Designing a minibinder against a DUF1643 domain-containing protein

How can a small protein satisfy the backbone of an exposed strand, cover the greasy side chains around it, and accommodate positive charges nearby? That is the problem posed by this site on a DUF1643 domain-containing protein from Bacillaceae.

The target sequence is: MKIIKSIIKTEVIYDEKMKNKYVVRKEWDKSKRKAIVLMKNAGLADGIVQDQSTMYVMNNLSKLGYGSVIIMNLLPSLEGKNTNESATENLKCVQEEVTKVKTVAYDNGYFPR

The starting minibinder, 66 residues long, is: QPAIWLAGLADEPDDDEPSDEPALRQIHDLRVAARRRLKRSPKTGMISAAEFREVLREVRELARRR

In silico complex, binder last:
Amino acid sequence: MKIIKSIIKTEVIYDEKMKNKYVVRKEWDKSKRKAIVLMKNAGLADGIVQDQSTMYVMNNLSKLGYGSVIIMNLLPSLEGKNTNESATENLKCVQEEVTKVKTVAYDNGYFPR
Amino acid sequence: QPAIWLAGLADEPDDDEPSDEPALRQIHDLRVAARRRLKRSPKTGMISAAEFREVLREVRELARRR
């Protein structure tokens, strides 16, 4: 019998009232590459509860040799009530996360053509 | 090297009337521009970080023209 232990570190950034979800960071292997995933709407996943989109992203990125992901959304509202204020803050988060990328991402088309 | 995966943007065409709110309008423009780039790469759902920064520049330029 062999026991393999694994850790997934999750960080989630919300607004103060937790009605908007701006960023989800997940890391399972620091030695591997990081991906940014941009979705249309915020799902209900939090630091413990997963949604199907997040599981799909993590499983596929892991198969492709990635070790972490930053998931962001175009529309941050968990209740479908996006405001100019929350959208402004969300766009700021998108810009900040993308500017942290210092090298060109893959052009190789890792997915089948 | 990071990559940006945009597969969720390709699945749901949504051309409803865009908001007059400046940031919501920018999000609409970002979705439109990103979908256009995904049509050039029909099988992967991914674009480079450099290409996505170009999309962000387009959206900022559109916002300035308002």

All structures and outcomes here come from computation rather than measurement. The binder's first strand pairs with target Ile36 and Leu38, its first helix lies against target Leu74, Ala87 and Leu91, and its second helix meets target Val94 and Val98. Every substitution is in the binder, and each mutant is made from the running best, initially the starting design.

The first mutant combines p.Ala7Tyr, just after the first strand, p.Ala34Leu in the first helix and p.Met46Ala in the second strand. Neither original alanine has a lasting contact, and Met46 only brushes target Tyr66. Does predicted binding match, exceed or fall short of the running best?

Result: It exceeds it, and all three are carried forward. The pose shifts, and binder Tyr7 forms a backbone hydrogen bond with target Leu38 while covering Met39, Ser53, Tyr56 and Val57. That burial may help, though this mutant cannot separate the substitutions.

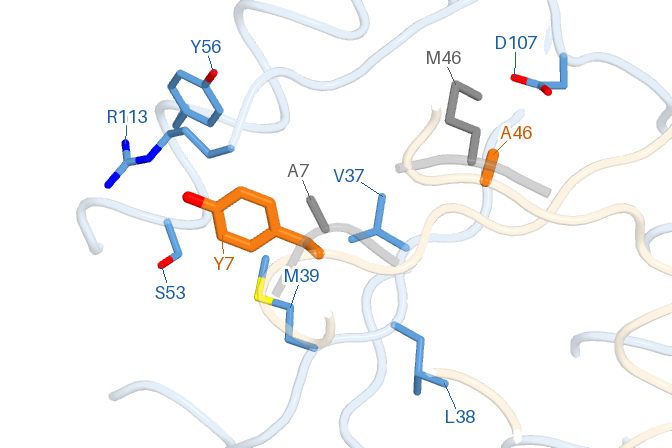
Substitutions p.Ala7Tyr and p.Met46Ala near target Leu38, Met39, Ser53 and Tyr56, with old side chains gray, new ones orange and target residues blue. In every panel, a dashed line is a polar contact in that particular model; a bond that most other predictions lack is treated as absent in the text.

Binder Ala10 sits in a loop with no steady target partner. Would p.Ala10Glu be a gain or a loss for predicted binding?

Result: Neither, so alanine stays. The glutamate only grazes target Arg113, forming no salt bridge.

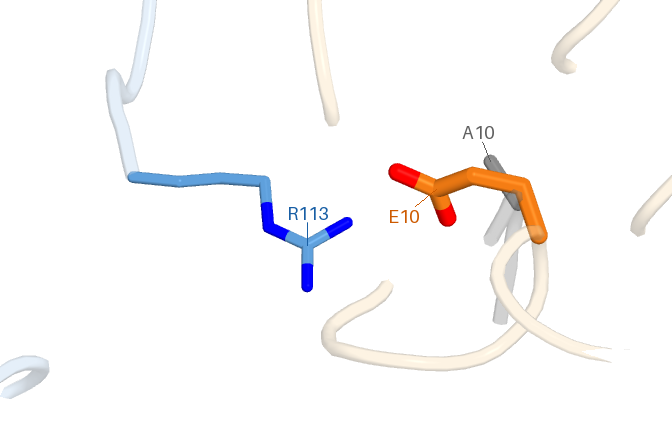
Substitution p.Ala10Glu beside target Arg113.

Assume p.Leu30Phe is introduced in the first helix, where leucine rests on target Leu74. Is binding predicted to drop?

Result: Yes, sharply, and leucine stays. The ring reaches target Leu91 as well as Leu74, but binder Leu24 and Arg53 lose target Thr83 and Lys102, respectively. Its bulk may disturb how the helices sit.

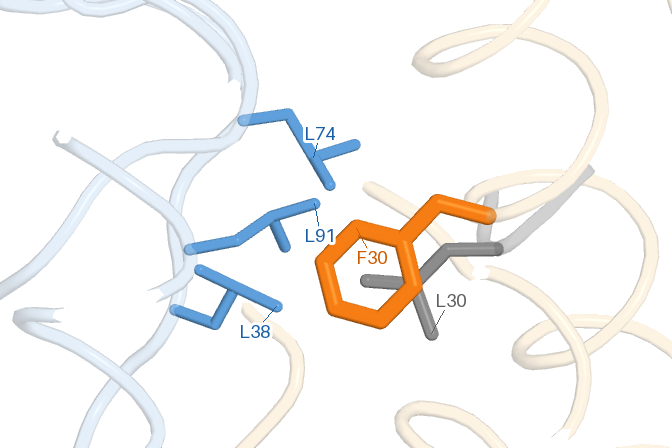
Substitution p.Leu30Phe with target Leu38, Leu74 and Leu91.

In the same helix, binder Arg31 lies against target Leu74 and Lys40, bringing two positive charges together. What does p.Arg31Val do to binding?

Result: It weakens predicted binding and is dropped. Valine scarcely reaches target Leu74, and binder Arg35 now approaches target Lys40. The packing of arginine's long chain probably outweighs the repulsion.

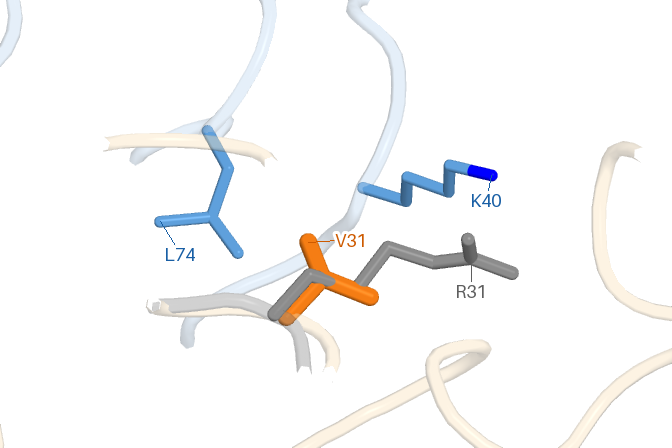
Substitution p.Arg31Val with target Lys40 and Leu74.

Binder Trp5, in the first strand, makes backbone hydrogen bonds with target Ile36 and Leu38 and contacts Val37, Leu61 and Leu64. Does p.Trp5Ile retain, exceed or fall short of the running best's predicted binding?

Result: It exceeds it and becomes the running best. Isoleucine keeps the backbone bonds and meets target Val37 and Tyr106, while binder Tyr7 gains target Phe111. A compact, beta-branched residue favors strand geometry and may fit more easily.

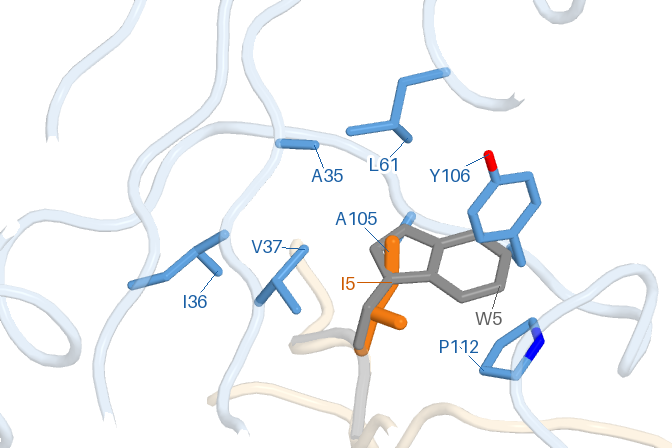
Substitution p.Trp5Ile with target Ile36, Val37, Leu61 and Tyr106.

Binder Leu6, in the first strand, rests on target Leu38. Binder Ile27, in the first helix, sits among target Leu74, Leu75, Ala87 and Leu91, and binder Lys43, in a loop, skims target Gly109. Would p.Leu6Val, p.Ile27Leu and p.Lys43Leu together be a gain or a loss?

Result: A large predicted loss, and none is kept. Binder Val6 hardly reaches target Leu38, and binder Leu27 loses target Leu74 and Leu75, although binder Leu43 finds target Tyr110. Looser hydrophobic packing is a likely cause, but no single substitution can be blamed.

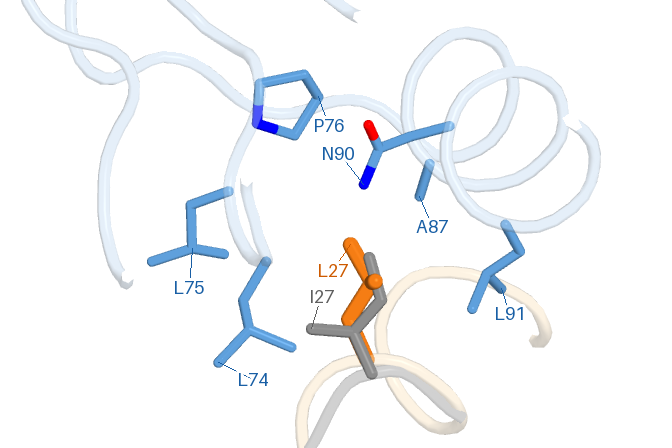
Substitution p.Ile27Leu with target Leu74, Leu75, Ala87 and Leu91.

Suppose p.Lys43Glu reverses the charge of that loop lysine near target Gly109. Is binding predicted to drop?

Result: No, it stays about level, and lysine remains. Glutamate only brushes target Gly109 and Tyr110, which suggests that charge matters little here.

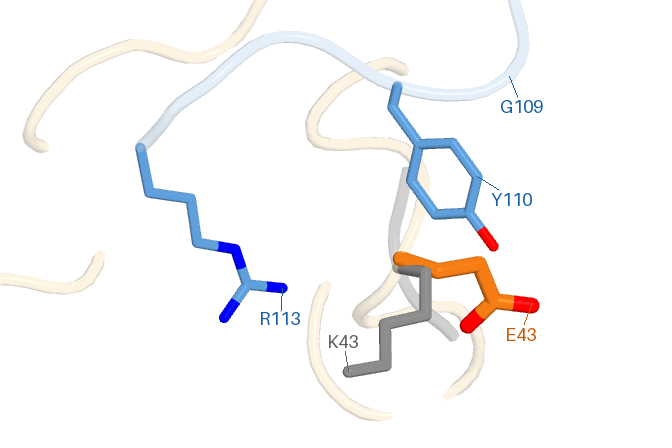
Substitution p.Lys43Glu with target Gly109, Tyr110 and Arg113.

Binder Ala49, in the second helix, is just within reach of target Val98 and Val101. What does p.Ala49Met do to binding?

Result: It strengthens predicted binding and is carried forward. Methionine settles onto target Val98, plausibly filling space that alanine leaves empty, even though binder Ile4 and Leu56 give up packing against target Val98 and Gln95, respectively.

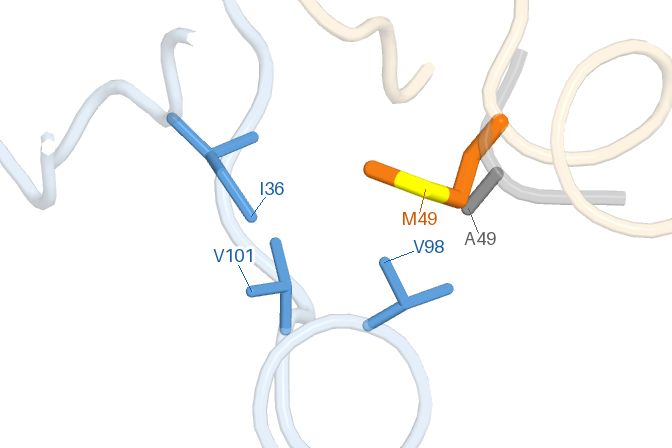
Substitution p.Ala49Met with target Ile36, Val98 and Val101.

Binder Leu9 leans from a loop onto target Lys40 and Leu74. Does p.Leu9Phe retain, exceed or fall short of the running best's predicted binding?

Result: It roughly retains it, so leucine stays. The ring adds target Leu38 and Met39, while binder Arg31 leaves target Lys40. These changes may cancel.

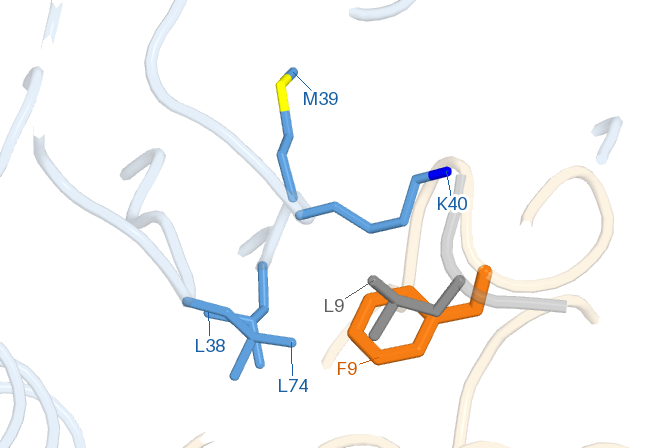
Substitution p.Leu9Phe with target Leu38, Met39, Lys40 and Leu74.

Binder Ile5 now contacts target Val37 and Phe111, and binder Tyr7 covers the patch around target Tyr56. In the second helix, binder Arg53 lies on target Val98 and hydrogen bonds to its backbone. Would p.Ile5Trp, p.Tyr7Ala and p.Arg53Glu together be a gain or a loss?

Result: A predicted loss, and the mutant is discarded. Strand pairing survives and tryptophan regains target Leu61 and Leu64, but the tyrosine's packing and the arginine's hydrogen bond disappear. Any of the three could contribute.

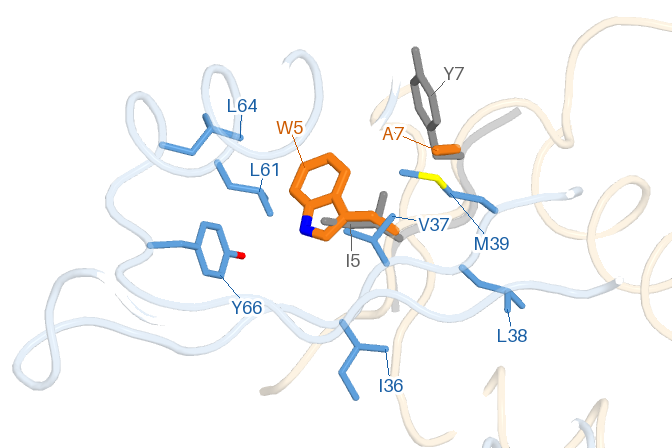
Substitutions p.Ile5Trp and p.Tyr7Ala with target Val37, Met39, Leu61 and Leu64.

Assume p.Ala46Gly is made in the second strand, where alanine lightly touches target Tyr106. Is binding predicted to drop?

Result: Yes, so alanine stays. Glycine makes the same faint contact, leaving the drop unexplained by contacts. Its flexibility might loosen the strand.

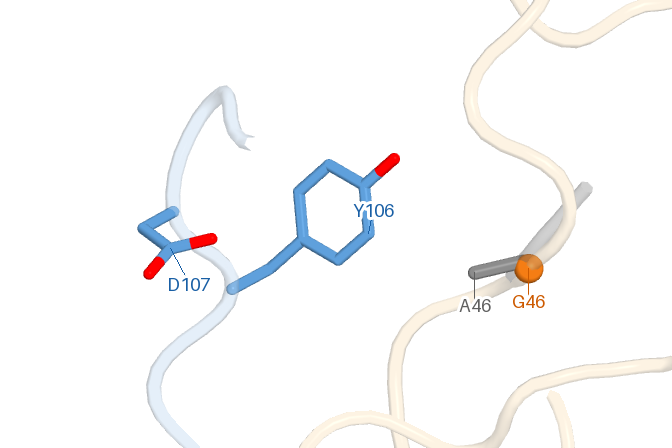
Substitution p.Ala46Gly with target Tyr106 and Asp107.

The ring of binder Tyr7 lies over target Met39, Ser53, Tyr56 and Val57. What does p.Tyr7Asp do to binding?

Result: It weakens predicted binding, and tyrosine stays. Aspartate keeps the backbone bond to target Leu38 and gains a salt bridge to Arg113, but abandons the patch. Covering that surface appears worth more than the charge pair.

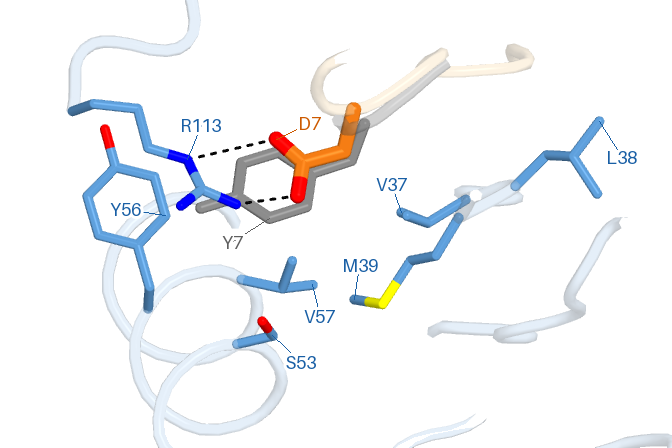
Substitution p.Tyr7Asp with target Met39, Tyr56, Val57 and Arg113.

Binder Glu12, in a loop, forms a salt bridge with target Lys40. Does p.Glu12Ala retain, exceed or fall short of the running best's predicted binding?

Result: It roughly retains it and is not adopted. Alanine has no lasting contact, while binder Met49 gains target Ile36. The bridge may contribute little, as is common when water competes for the charges.

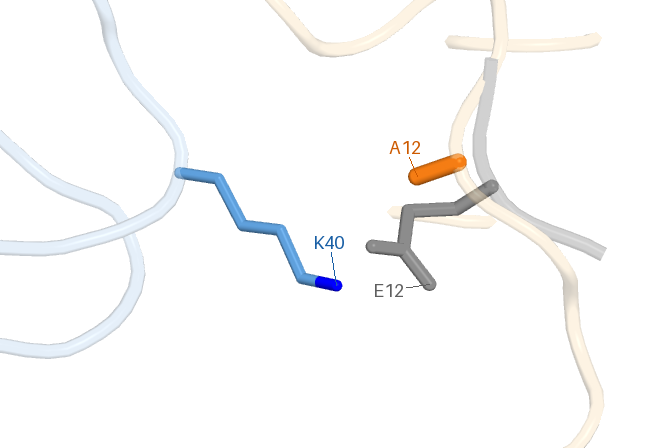
Substitution p.Glu12Ala beside target Lys40.

In the binder's loops, Pro2 grazes target Thr103 and Val104, and Thr44 pairs its backbone with that of target Phe111. Binder Phe52, in the second helix, contacts target Leu38, Val94 and Val98. Would p.Pro2Val, p.Thr44Gly and p.Phe52Leu together be a gain or a loss?

Result: Neither, by prediction, and none is kept. Valine meets target Lys34, Ala35, Ile36 and Val101, and strand pairing extends nearby. Glycine bonds to target Arg113 instead of Phe111, and leucine loses Val94. Gains may be masking losses.

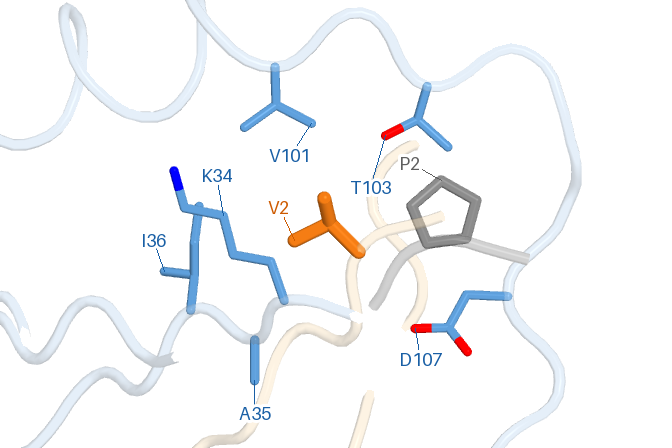
Substitution p.Pro2Val with target Lys34, Ala35, Ile36 and Val101, the old binder laid onto the new pose.

Suppose p.Pro22Asn is introduced at the start of the first helix, where proline just brushes target Asn84. Is binding predicted to drop?

Result: Yes, steeply, and proline stays. Asparagine lies more closely against target Asn84, but the pose shifts and binder Glu12 loses target Lys40. Since removing that bridge is tolerated in p.Glu12Ala, a likelier cause is losing the rigidity of proline.

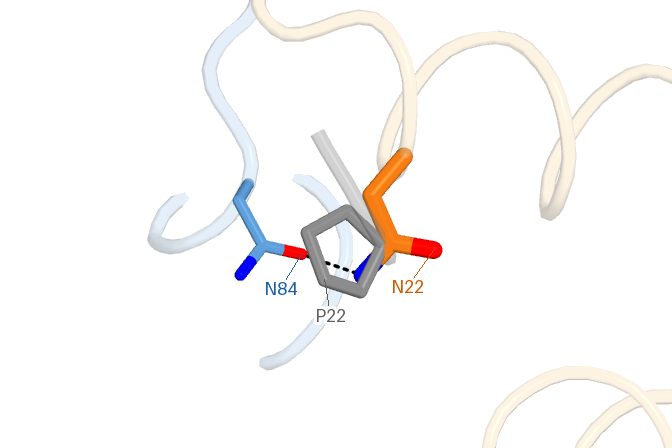
Substitution p.Pro22Asn beside target Asn84.

Binder Leu56, in the second helix, makes only glancing contact with target Gln95. What does p.Leu56Gln do to binding?

Result: Nothing notable; predicted binding holds steady and leucine remains. Glutamine hydrogen bonds to target Gln95, perhaps just repaying the cost of shedding water.

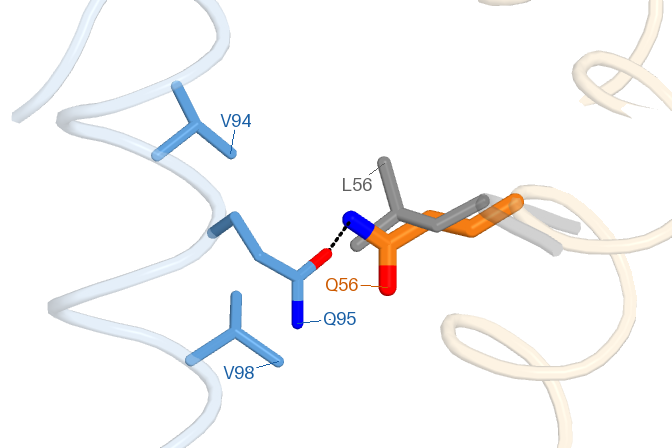
Substitution p.Leu56Gln with target Val94, Gln95 and Val98.

Binder Ala3, in the first strand, sits against target Ala105. Does p.Ala3Glu retain, exceed or fall short of the running best's predicted binding?

Result: It roughly retains it, and alanine stays. Glutamate contacts target Tyr106 instead, and binder Gly45 gains a backbone bond with target Phe111, apparently an even trade.

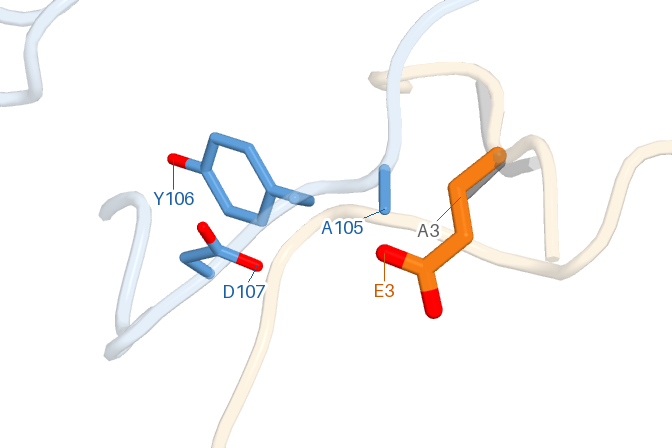
Substitution p.Ala3Glu with target Ala105, Tyr106 and Asp107.

Along that strand, binder Ile5 contacts target Val37 and Phe111, and binder Leu6 contacts target Leu38. Binder Glu21, in a loop, rests on target Asn84. Would p.Ile5Val, p.Leu6Gln and p.Glu21Gln together be a gain or a loss?

Result: A large predicted loss, and all are dropped. Binder Val5 loses target Val37 and binder Gln6 scarcely meets target Leu38, although binder Gln21 bonds to the backbone of target Asn84. Thinner hydrophobic packing along the strand is a plausible cause, but the effects are not separated.

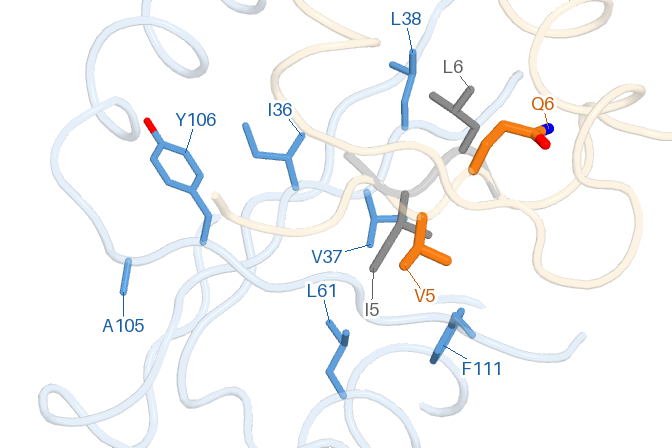
Substitutions p.Ile5Val and p.Leu6Gln with target Ile36, Val37, Leu38 and Phe111.

Assume p.Thr44Tyr replaces the loop threonine whose backbone bonds to target Phe111. Is binding predicted to drop?

Result: No, it stays about level, and threonine remains. Tyrosine exchanges that bond for packing against target Tyr110, which may compensate.

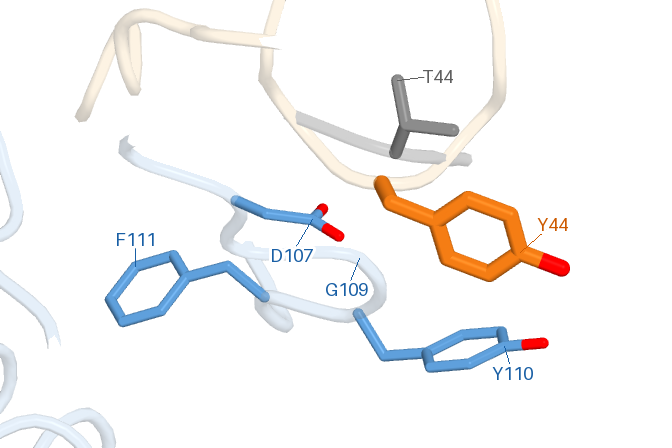
Substitution p.Thr44Tyr with target Gly109, Tyr110 and Phe111.

The overall best design carries p.Trp5Ile, p.Ala7Tyr, p.Ala34Leu, p.Met46Ala and p.Ala49Met. It is predicted to bind far better than the start, and its interface is modelled with confidence.

Its sequence is: QPAIILYGLADEPDDDEPSDEPALRQIHDLRVALRRRLKRSPKTGAISMAEFREVLREVRELARRR

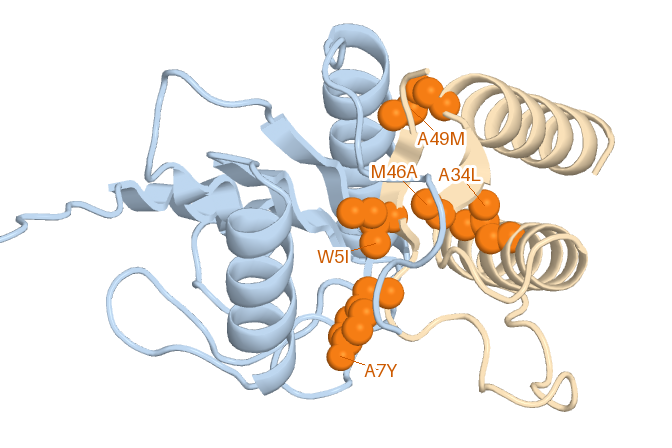
The whole final complex, with the target pale blue, the binder pale orange and side chains that differ from the start as orange spheres.

What, then, does this target want? The predictions favor a binder strand paired with target Ile36 and Leu38 and lined with well-fitted hydrophobic side chains. That means isoleucine over tryptophan at binder position 5, tyrosine at 7 to cover the patch around target Tyr56, and probably leucine at 6, although that position changes only alongside others.

In the binder's first helix, they favor proline at 22, leucine at 30, the long arginine at 31 and, less certainly, isoleucine at 27, the latter three all meeting target Leu74. In the second helix, methionine at 49 is favored, joining binder Phe52 and Arg53 around target Val98.

The predictions argue against a bulky ring at binder position 30, valine at 31, aspartate at 7, asparagine at 22 and glycine at 46. Charge and hydrogen-bond changes at binder positions 3, 10, 12, 43 and 56 make little computed difference, so close nonpolar fit on a well-supported backbone appears to matter most.